# Fitting a minibinder to a (2Fe-2S)-binding protein

This site on a (2Fe-2S)-binding protein poses a mixed chemical problem: a greasy helix lies beside loops bearing histidines, positive charges and exposed backbone. A binder has to cover the nonpolar surface while accommodating polar groups that would otherwise face water. All structures here are computed, and every statement about binding is a prediction from a modelled interface, not a measurement.

Target sequence: MGNFIKAGKSVEFQDGAMKKVPVKGREILVARVEGNYYAADNRCPHMGGDLSLGKLEGTIVTCPRHSSRFDLKDGKLIRWMKGSGLFYTVGKVLKSPRPLPVCNVKVEGDDVLVEI

Starting binder, 93 residues: QYYESYSSPYFSIYVEKNEEDGKKVLDADLYVNLENGRILKIFSRLPESASEKDIDKLVLRVYKEFVKANVDKEVAADAFFEFISLIQKALEQ

Co-folded model of the target and the binder:
Amino acid sequence: MGNFIKAGKSVEFQDGAMKKVPVKGREILVARVEGNYYAADNRCPHMGGDLSLGKLEGTIVTCPRHSSRFDLKDGKLIRWMKGSGLFYTVGKVLKSPRPLPVCNVKVEGDDVLVEI
Amino acid sequence: QYYESYSSPYFSIYVEKNEEDGKKVLDADLYVNLENGRILKIFSRLPESASEKDIDKLVLRVYKEFVKANVDKEVAADAFFEFISLIQKALEQ
């Protein structure tokens, strides 16, 4: 059980956008989608790409490094890496698929808080 | 002239387009620093029109070389993804 730490004010987060925020020495990805807030580790579990530099489509984030895709609602793995053929097969052998660690978020007044 | 590189403390990649006998080729070289201080060197040349089969053959060769040299798993994964990705990027140019 962690503590809720302020990640920022609600005005700092735009609908349909995401950004990296430092929270208690960790990089946390915070996204706002249709008025709801989602938070996750900012570093892609595939090879450590910066998810905040990627693409957000709905609640699905795409990592800019190797196009891994995750659902921010629960961290569910959608796509481990872009690729086909033996590149994809061998790639999964070298780094096993895994979900994106997510964090609970709550809003208190104008404060957006993330559980660390 | 197309030239791309990637460097880290653990490995380096160099990708360059060249021409030999009127045929355009892609030279892609991978250097991996091993824990024993040795360097694994993988030199490759692909036609600019390289097929998916050509990439599959290179993928298998790289994987076999990593196993043979006992490359650290985290380094192998990182080098593998970067090497093949840079090659594919170059072939799209």

At the start, binder helix 1 lies against target Leu86, Phe87, Val90 and Leu94. Helix 2 meets the same target helix and reaches the loops carrying target Met47 and Arg65. Each round applies swaps to the best binder so far, called the reference. Target residues are always labelled as such; all others are the binder's.

## Round 1: Phe81 to Tyr, Ile84 to Met

What do an added hydroxyl and a more flexible side chain do on helix 2?

Result: Predicted binding is weaker. Tyr81 gains hydrogen bonds to target His46 and the Gly91 backbone but loses phenylalanine's contacts with target His66 and Phe87. Met84 still touches target Phe87, while Gln88 no longer does. The new bonds may not repay the lost packing.

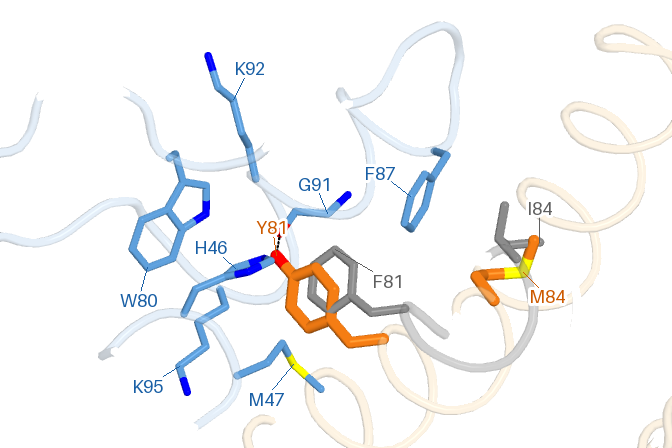
Phe81 to Tyr and Ile84 to Met near target His46, Phe87 and Gly91, with old side chains gray, new ones orange and target residues blue. Each close-up shows one of several predicted models, with close polar atoms joined by dashes; the text counts only contacts that most of the models share.

## Round 2: Leu60 to Ser, Phe80 to Val, Glu82 to Phe

What if two hydrophobic residues shrink and an acid becomes aromatic?

Result: The design is far less likely to bind, by the model, and cannot be placed reliably. Leu60 had covered target Leu86, Phe80 had rested along the target helix, and Glu82 had paired with target Arg65. Losing any of these could matter.

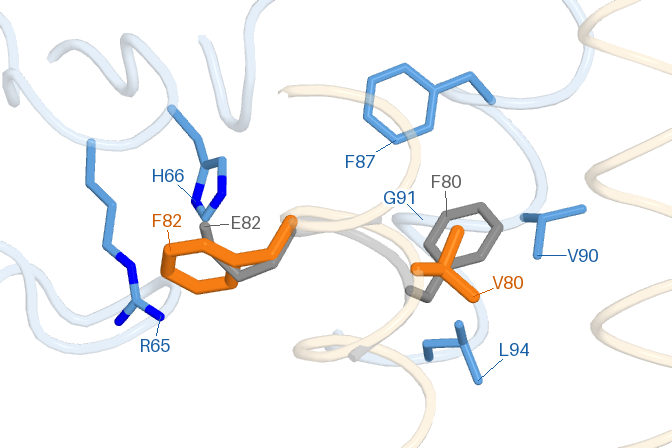
Phe80 to Val and Glu82 to Phe, overlaid on the earlier pose, near target Arg65, Phe87 and Leu94.

## Round 3: Asp78 to Glu, Phe81 to Ile, Glu82 to Asp

How does helix 2 fare when its acids trade lengths and a ring becomes a branched chain?

Result: The modelled interface improves, making this the reference. Both acids keep their salt bridges to target Arg65, and Asp82 adds a hydrogen bond to target His66. Ile81 retains target His46, Met47 and His66 but gives up target Phe87 and Lys95. Elsewhere, Glu92 pairs with target Lys82. The added polar contacts plausibly help, though no swap can be singled out.

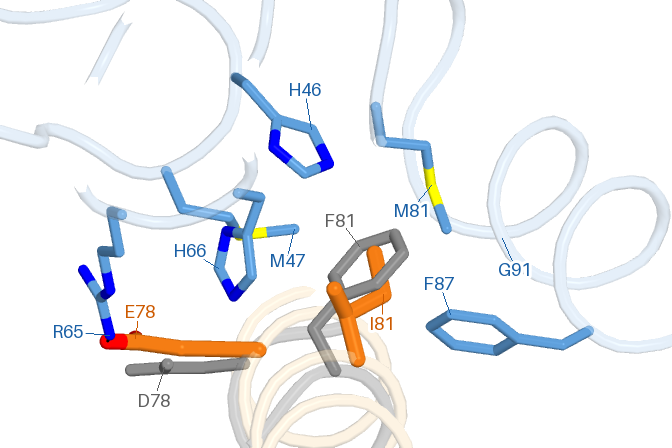
Phe81 to Ile and Asp78 to Glu beside target Met47, Arg65 and His66.

## Round 4: Glu78 to Asn, Gln88 to Leu

What follows from removing a charge on helix 2 and adding a hydrophobic residue farther along?

Result: Predicted binding is stronger, and both swaps are carried forward. Still against target Met47, Asn78 exchanges the salt bridge with target Arg65 for a hydrogen bond to target Lys95. Leu88 meets target Phe87 as glutamine did, perhaps suiting the nonpolar ring better. The gain comes despite Val59 leaving target Val90 and Ile81 leaving target His46.

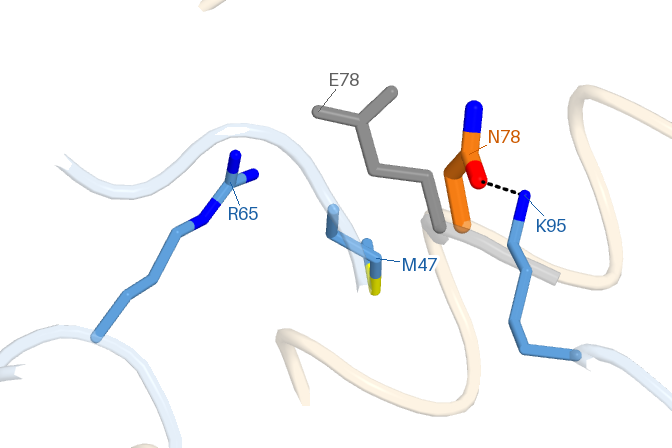
Glu78 to Asn among target Met47, Arg65 and Lys95.

## Round 5: Phe80 to Ile, Ile81 to Tyr

Can neighbouring aromatic and branched side chains change places?

Result: Predicted binding is much weaker, with no dependable bound arrangement. In the reference, Phe80 covers target Phe87, Val90 and Leu94, while Ile81 fits among target Met47, His66 and Lys95. The two spots may need different shapes.

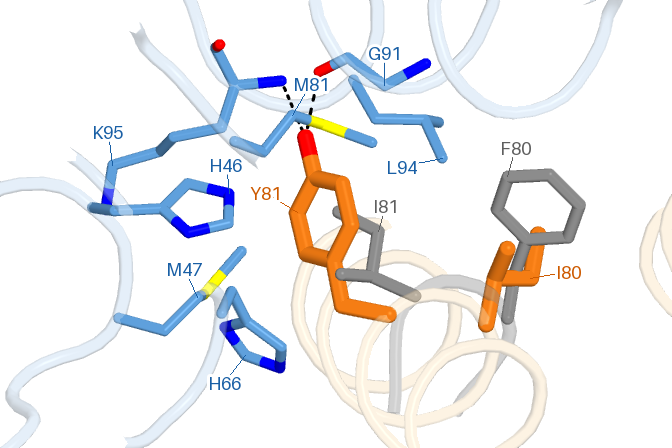
Ile81 to Tyr and Phe80 to Ile near target Met47, His66 and Leu94.

## Round 6: Asp56 to Asn, Asn78 to Phe

What happens when helix 1 loses a charge and helix 2 gains a ring?

Result: The modelled interface deteriorates. Asn56 preserves aspartate's hydrogen bond to the backbone of target Leu86. Phe78 still touches target Met47 but cannot hydrogen-bond to target Lys95, and Glu52 loses its hold on target Gly85. These polar losses are a likely cost.

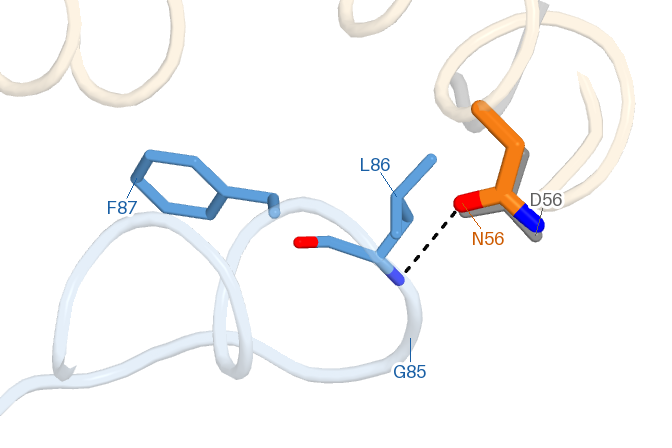
Asp56 to Asn beside target Gly85, Leu86 and Phe87.

## Round 7: Asn78 to Gln, Ser85 to Leu

How do longer side chains on helix 2 perform?

Result: By the model, this variant is less likely to bind. Leu85 reaches target His66, Lys82 and Phe87, where serine made little contact. However, Gln78 lacks the bond to target Lys95, and Glu52 loses its bonds to target Ser84 and Gly85. Extra packing apparently fails to compensate.

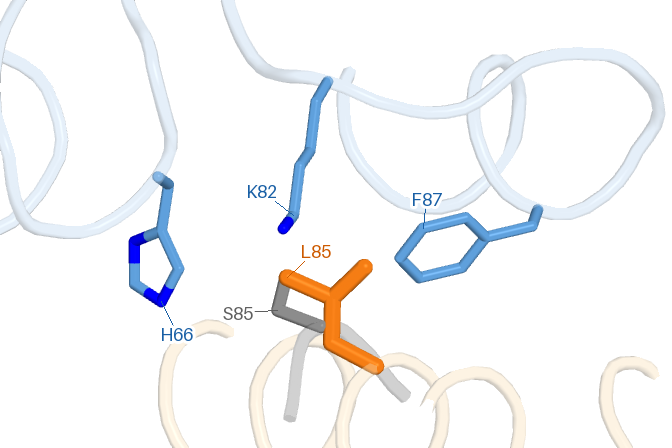
Ser85 to Leu among target His66, Lys82 and Phe87.

## Round 8: Asp56 to Leu, Val59 to Phe, Asn78 to Glu, Asp82 to Trp

What does added bulk on both helices bring?

Result: Predicted binding is far weaker, and no trustworthy complex emerges. The swaps remove the groups through which Asp56 bonds to target Leu86 and Asp82 engages target Arg65 and His66. The new rings might also crowd the interface, but the cause remains uncertain.

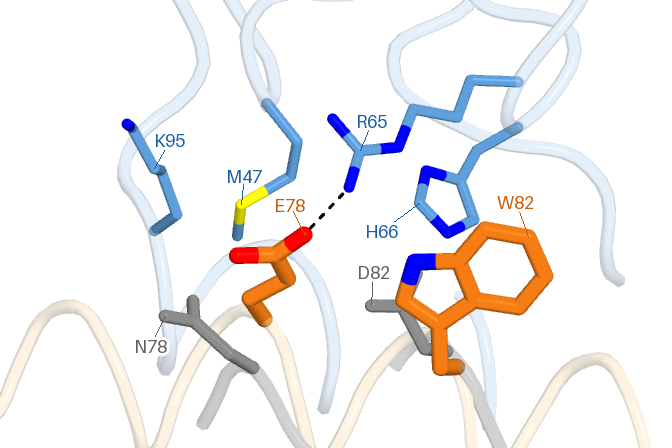
Asp82 to Trp and Asn78 to Glu near target Arg65, His66 and Lys95.

## Round 9: Tyr6 to Lys, Asn78 to Met, Phe80 to Ile

How does a positive charge on strand 1 combine with nonpolar swaps on helix 2?

Result: The modelled interface deteriorates sharply. Tyr6 only grazed target Arg65, whereas Lys6 puts a like charge near it, probably causing repulsion. Met78 loses the bond to target Lys95, and Ile80 merely brushes target Phe87 and Leu94, which phenylalanine covered.

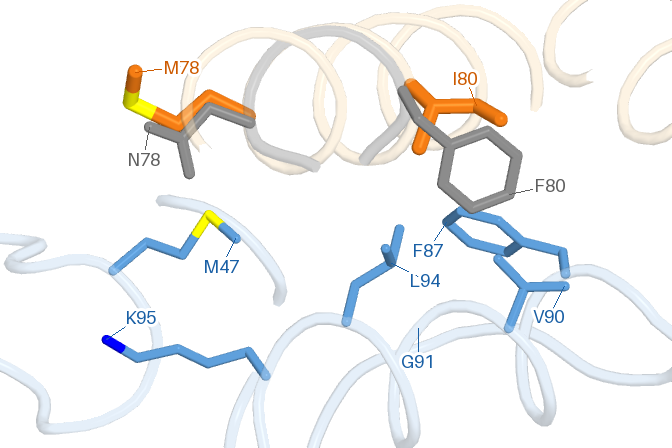
Phe80 to Ile and Asn78 to Met near target Met47, Phe87, Leu94 and Lys95.

## Round 10: Ala77 to Gly, Leu88 to Arg

What if helix 2 sheds a methyl group and gains a long, basic side chain?

Result: Binding becomes much less likely, by the model. Arg88 stays against target Phe87 and adds a hydrogen bond to target Ser84, but Glu52 loses target Gly85. Gly77 has little of alanine's contact with target Leu94, and its flexibility may also loosen the helix.

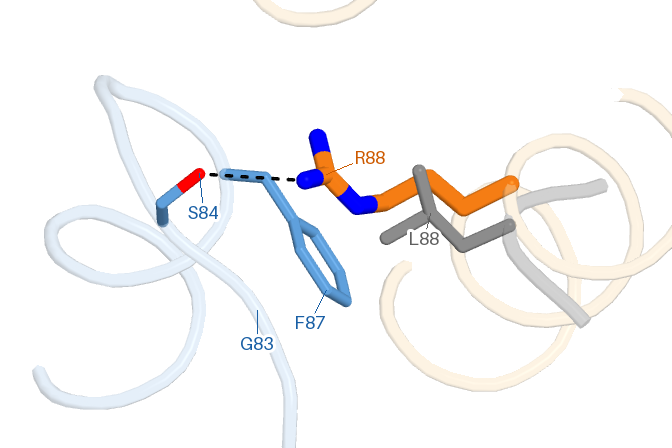
Leu88 to Arg beside target Gly83, Ser84 and Phe87.

## Round 11: Ser5 to Glu, Glu52 to Gln, Phe66 to Leu, Lys89 to Arg

What comes of swaps spread over strand 1 and both helices?

Result: The design is more likely to bind, by the model, and becomes the reference. Arg89 hydrogen-bonds to the backbone of target Arg65, where lysine had no lasting contact. Gln52 keeps the bond to target Ser84 but releases target Gly85, and Tyr63 settles against target Val90. Positions 5 and 66 stay out of the interface. Arginine's reach offers one explanation, although the swaps are not separated.

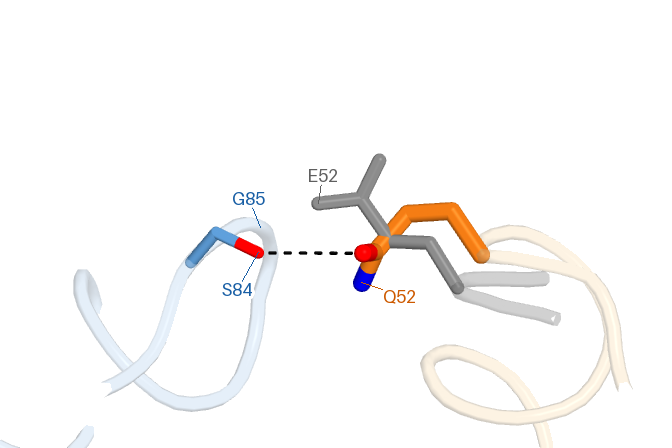
Glu52 to Gln beside target Ser84 and Gly85.

## Round 12: Asn78 to Glu, Leu88 to Glu

Does a more acidic helix 2 suit this target?

Result: Predicted binding weakens. Glu78 forms a salt bridge with target Arg65 but abandons target Met47 and Lys95, and Ile81 also loses that lysine. Glu88 keeps contact with target Phe87 and bonds to both the side chain and backbone of target Ser84. The losses around position 78 seem the likelier cost.

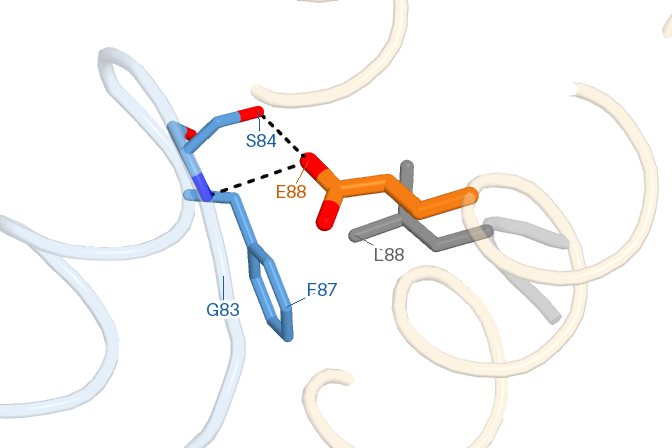
Leu88 to Glu beside target Gly83, Ser84 and Phe87.

## Round 13: Phe80 to Asn, Ile81 to Thr, Ile84 to Val, Leu88 to Phe

Can hydrophobic bulk move toward the end of helix 2?

Result: The modelled interface deteriorates greatly. Phe88 meets target Gly83 and Phe87, and Thr81 and Val84 remain in contact. But Asn80 leaves target Val90 and Leu94 and scarcely reaches target Phe87, while Glu74 and Asn78 both lose target Lys95. Uncovering the greasy helix probably contributes.

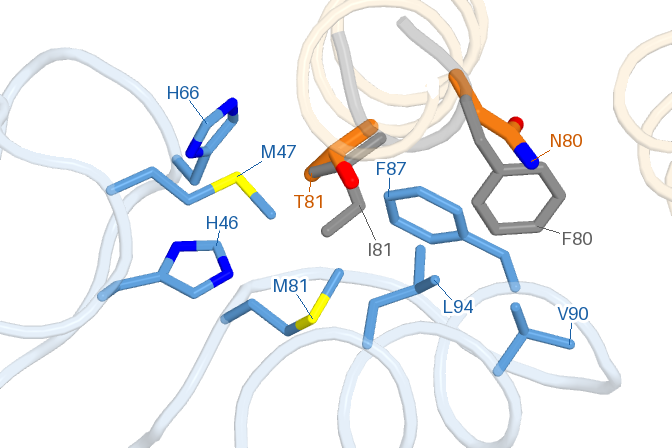
Ile81 to Thr and Phe80 to Asn near target Met47, Phe87, Val90 and Leu94.

## Round 14: Lys24 to Pro, Leu88 to Glu

How does Glu88 fare alongside a proline in strand 3?

Result: Predicted binding is about the same, so the reference stays. Position 24 makes no lasting target contact either way. Glu88 again bonds to target Ser84 while touching target Phe87, perhaps offsetting its reduced hydrophobicity. This suggests that Asn78 to Glu was the liability in round 12.

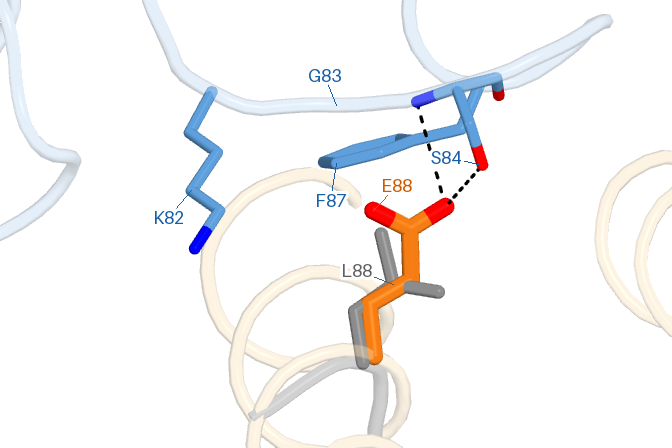
Leu88 to Glu near target Lys82, Ser84 and Phe87.

## Round 15: Leu60 to Asp, Tyr63 to Leu, Asp82 to Ser, Ile84 to Val

What do smaller side chains and a new acid on helix 1 do?

Result: The model makes this design far less likely to bind. Leu63 and Val84 preserve contacts with target Val90 and Phe87, respectively, but Asp60 hardly meets target Leu86, a poor partner for a charge. Ser82 loses the salt bridge to target Arg65 and the bond to target His66. Contacts with target Lys95 also vanish, so several losses probably add up.

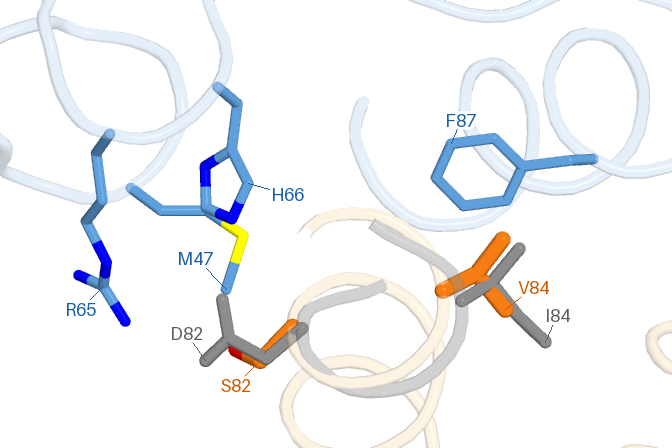
Asp82 to Ser and Ile84 to Val near target Arg65, His66 and Phe87.

## Round 16: Tyr63 to Leu, Phe80 to Leu, Ile84 to Met, Glu92 to Met

Can leucine and methionine stand in across both helices?

Result: The modelled interface holds roughly level, and the swaps are not kept. Leu63 maintains contact with target Val90, as Met84 does with target Phe87. Leu80 only skims the target helix, and Met92 loses the salt bridge to target Lys82. Ile81 gains target Phe87, but the contacts do not fully explain why the losses cost so little.

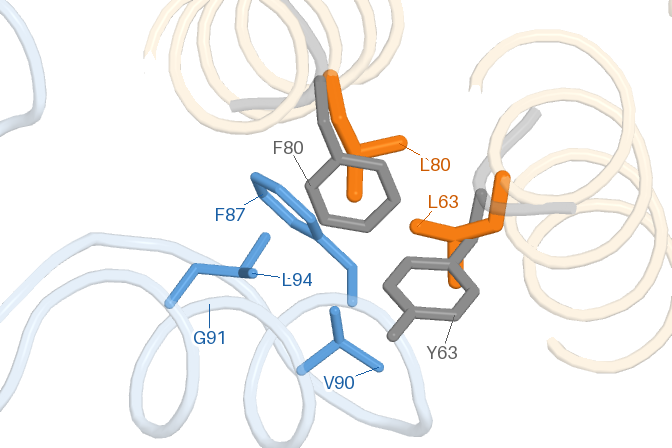
Phe80 to Leu and Tyr63 to Leu near target Phe87, Val90 and Leu94.

## Round 17: Lys17 to Leu, Lys68 to Arg, Leu88 to Glu

What if Glu88 accompanies swaps on strand 2 and helix 1?

Result: Predicted binding is essentially unchanged, and the reference stands. Positions 17 and 68 do not engage the target before or after. Glu88 retains leucine's contact with target Phe87 and adds bonds to target Ser84, again apparently an even trade.

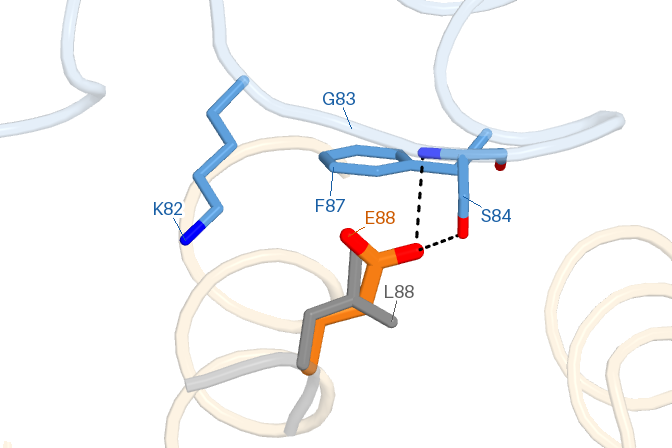
Leu88 to Glu with target Lys82, Gly83, Ser84 and Phe87.

## Round 18: Tyr6 to Val, Glu74 to Met, Ala77 to Gly, Asn78 to Leu

What follows when strand 1 loses a ring and the start of helix 2 loses polar groups?

Result: Predicted binding falls steeply. Met74 loses the salt bridge to target Lys95, and Leu78 loses the hydrogen bond to it, though it touches target Met47 and Arg65. Gly77 barely reaches target Leu94, and Val6 gives up a marginal contact with target Arg65. Removing the lysine's partners and loosening the helix could both contribute.

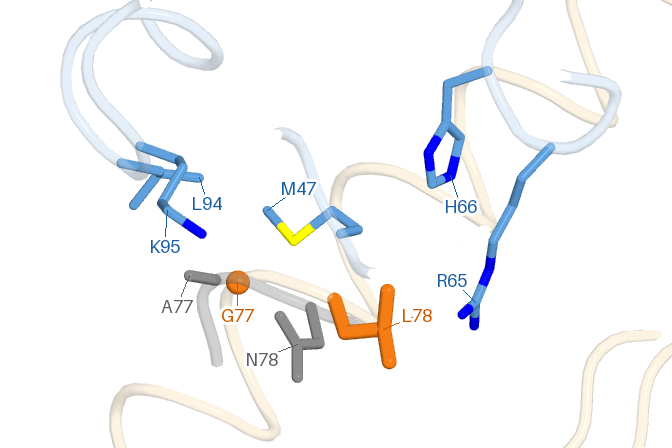
Asn78 to Leu and Ala77 to Gly near target Met47, Leu94 and Lys95.

## The final design

The best design is the reference from round 11, which also inherits the surviving swaps of rounds 3 and 4. Its interface is modelled with confidence, and its predicted binding is far stronger than that of the starting binder.

Final sequence: QYYEEYSSPYFSIYVEKNEEDGKKVLDADLYVNLENGRILKIFSRLPESASQKDIDKLVLRVYKELVKANVDKEVAANAFIDFISLILRALEQ

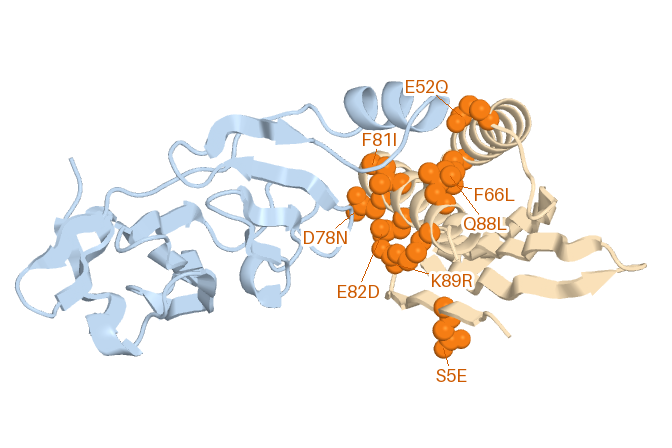
The final complex, with the target pale blue, the binder pale orange and side chains that differ from the start as orange spheres.

## What this target wants

The predictions favor nonpolar cover for target Leu86, Phe87, Val90 and Leu94, supplied by Val59, Leu60, Tyr63, Ala77, Phe80, Ile84 and Leu88. Branched Ile81 fits against target Met47, His66 and Lys95. Position 88 also appears to accept glutamate, and leucine at position 80 is tolerated in one combination.

Around this patch, they favor well-placed polar partners: Gln52 for target Ser84, Asp56 for the target Leu86 backbone, Glu74 and Asn78 for target Lys95, Asp82 for target Arg65 and His66, and Arg89 for the target Arg65 backbone. The bridge from Glu92 to target Lys82 seems less essential.

Because swaps come in groups, the warnings are inferences. The predictions disfavor valine, isoleucine or asparagine at 80, tyrosine at 81, glycine at 77, small polar residues at 60, lysine at 6, and replacing Asn78 or removing the acid at 82. They favor keeping the hydrophobic cover and its polar border together over adding contacts at the expense of either.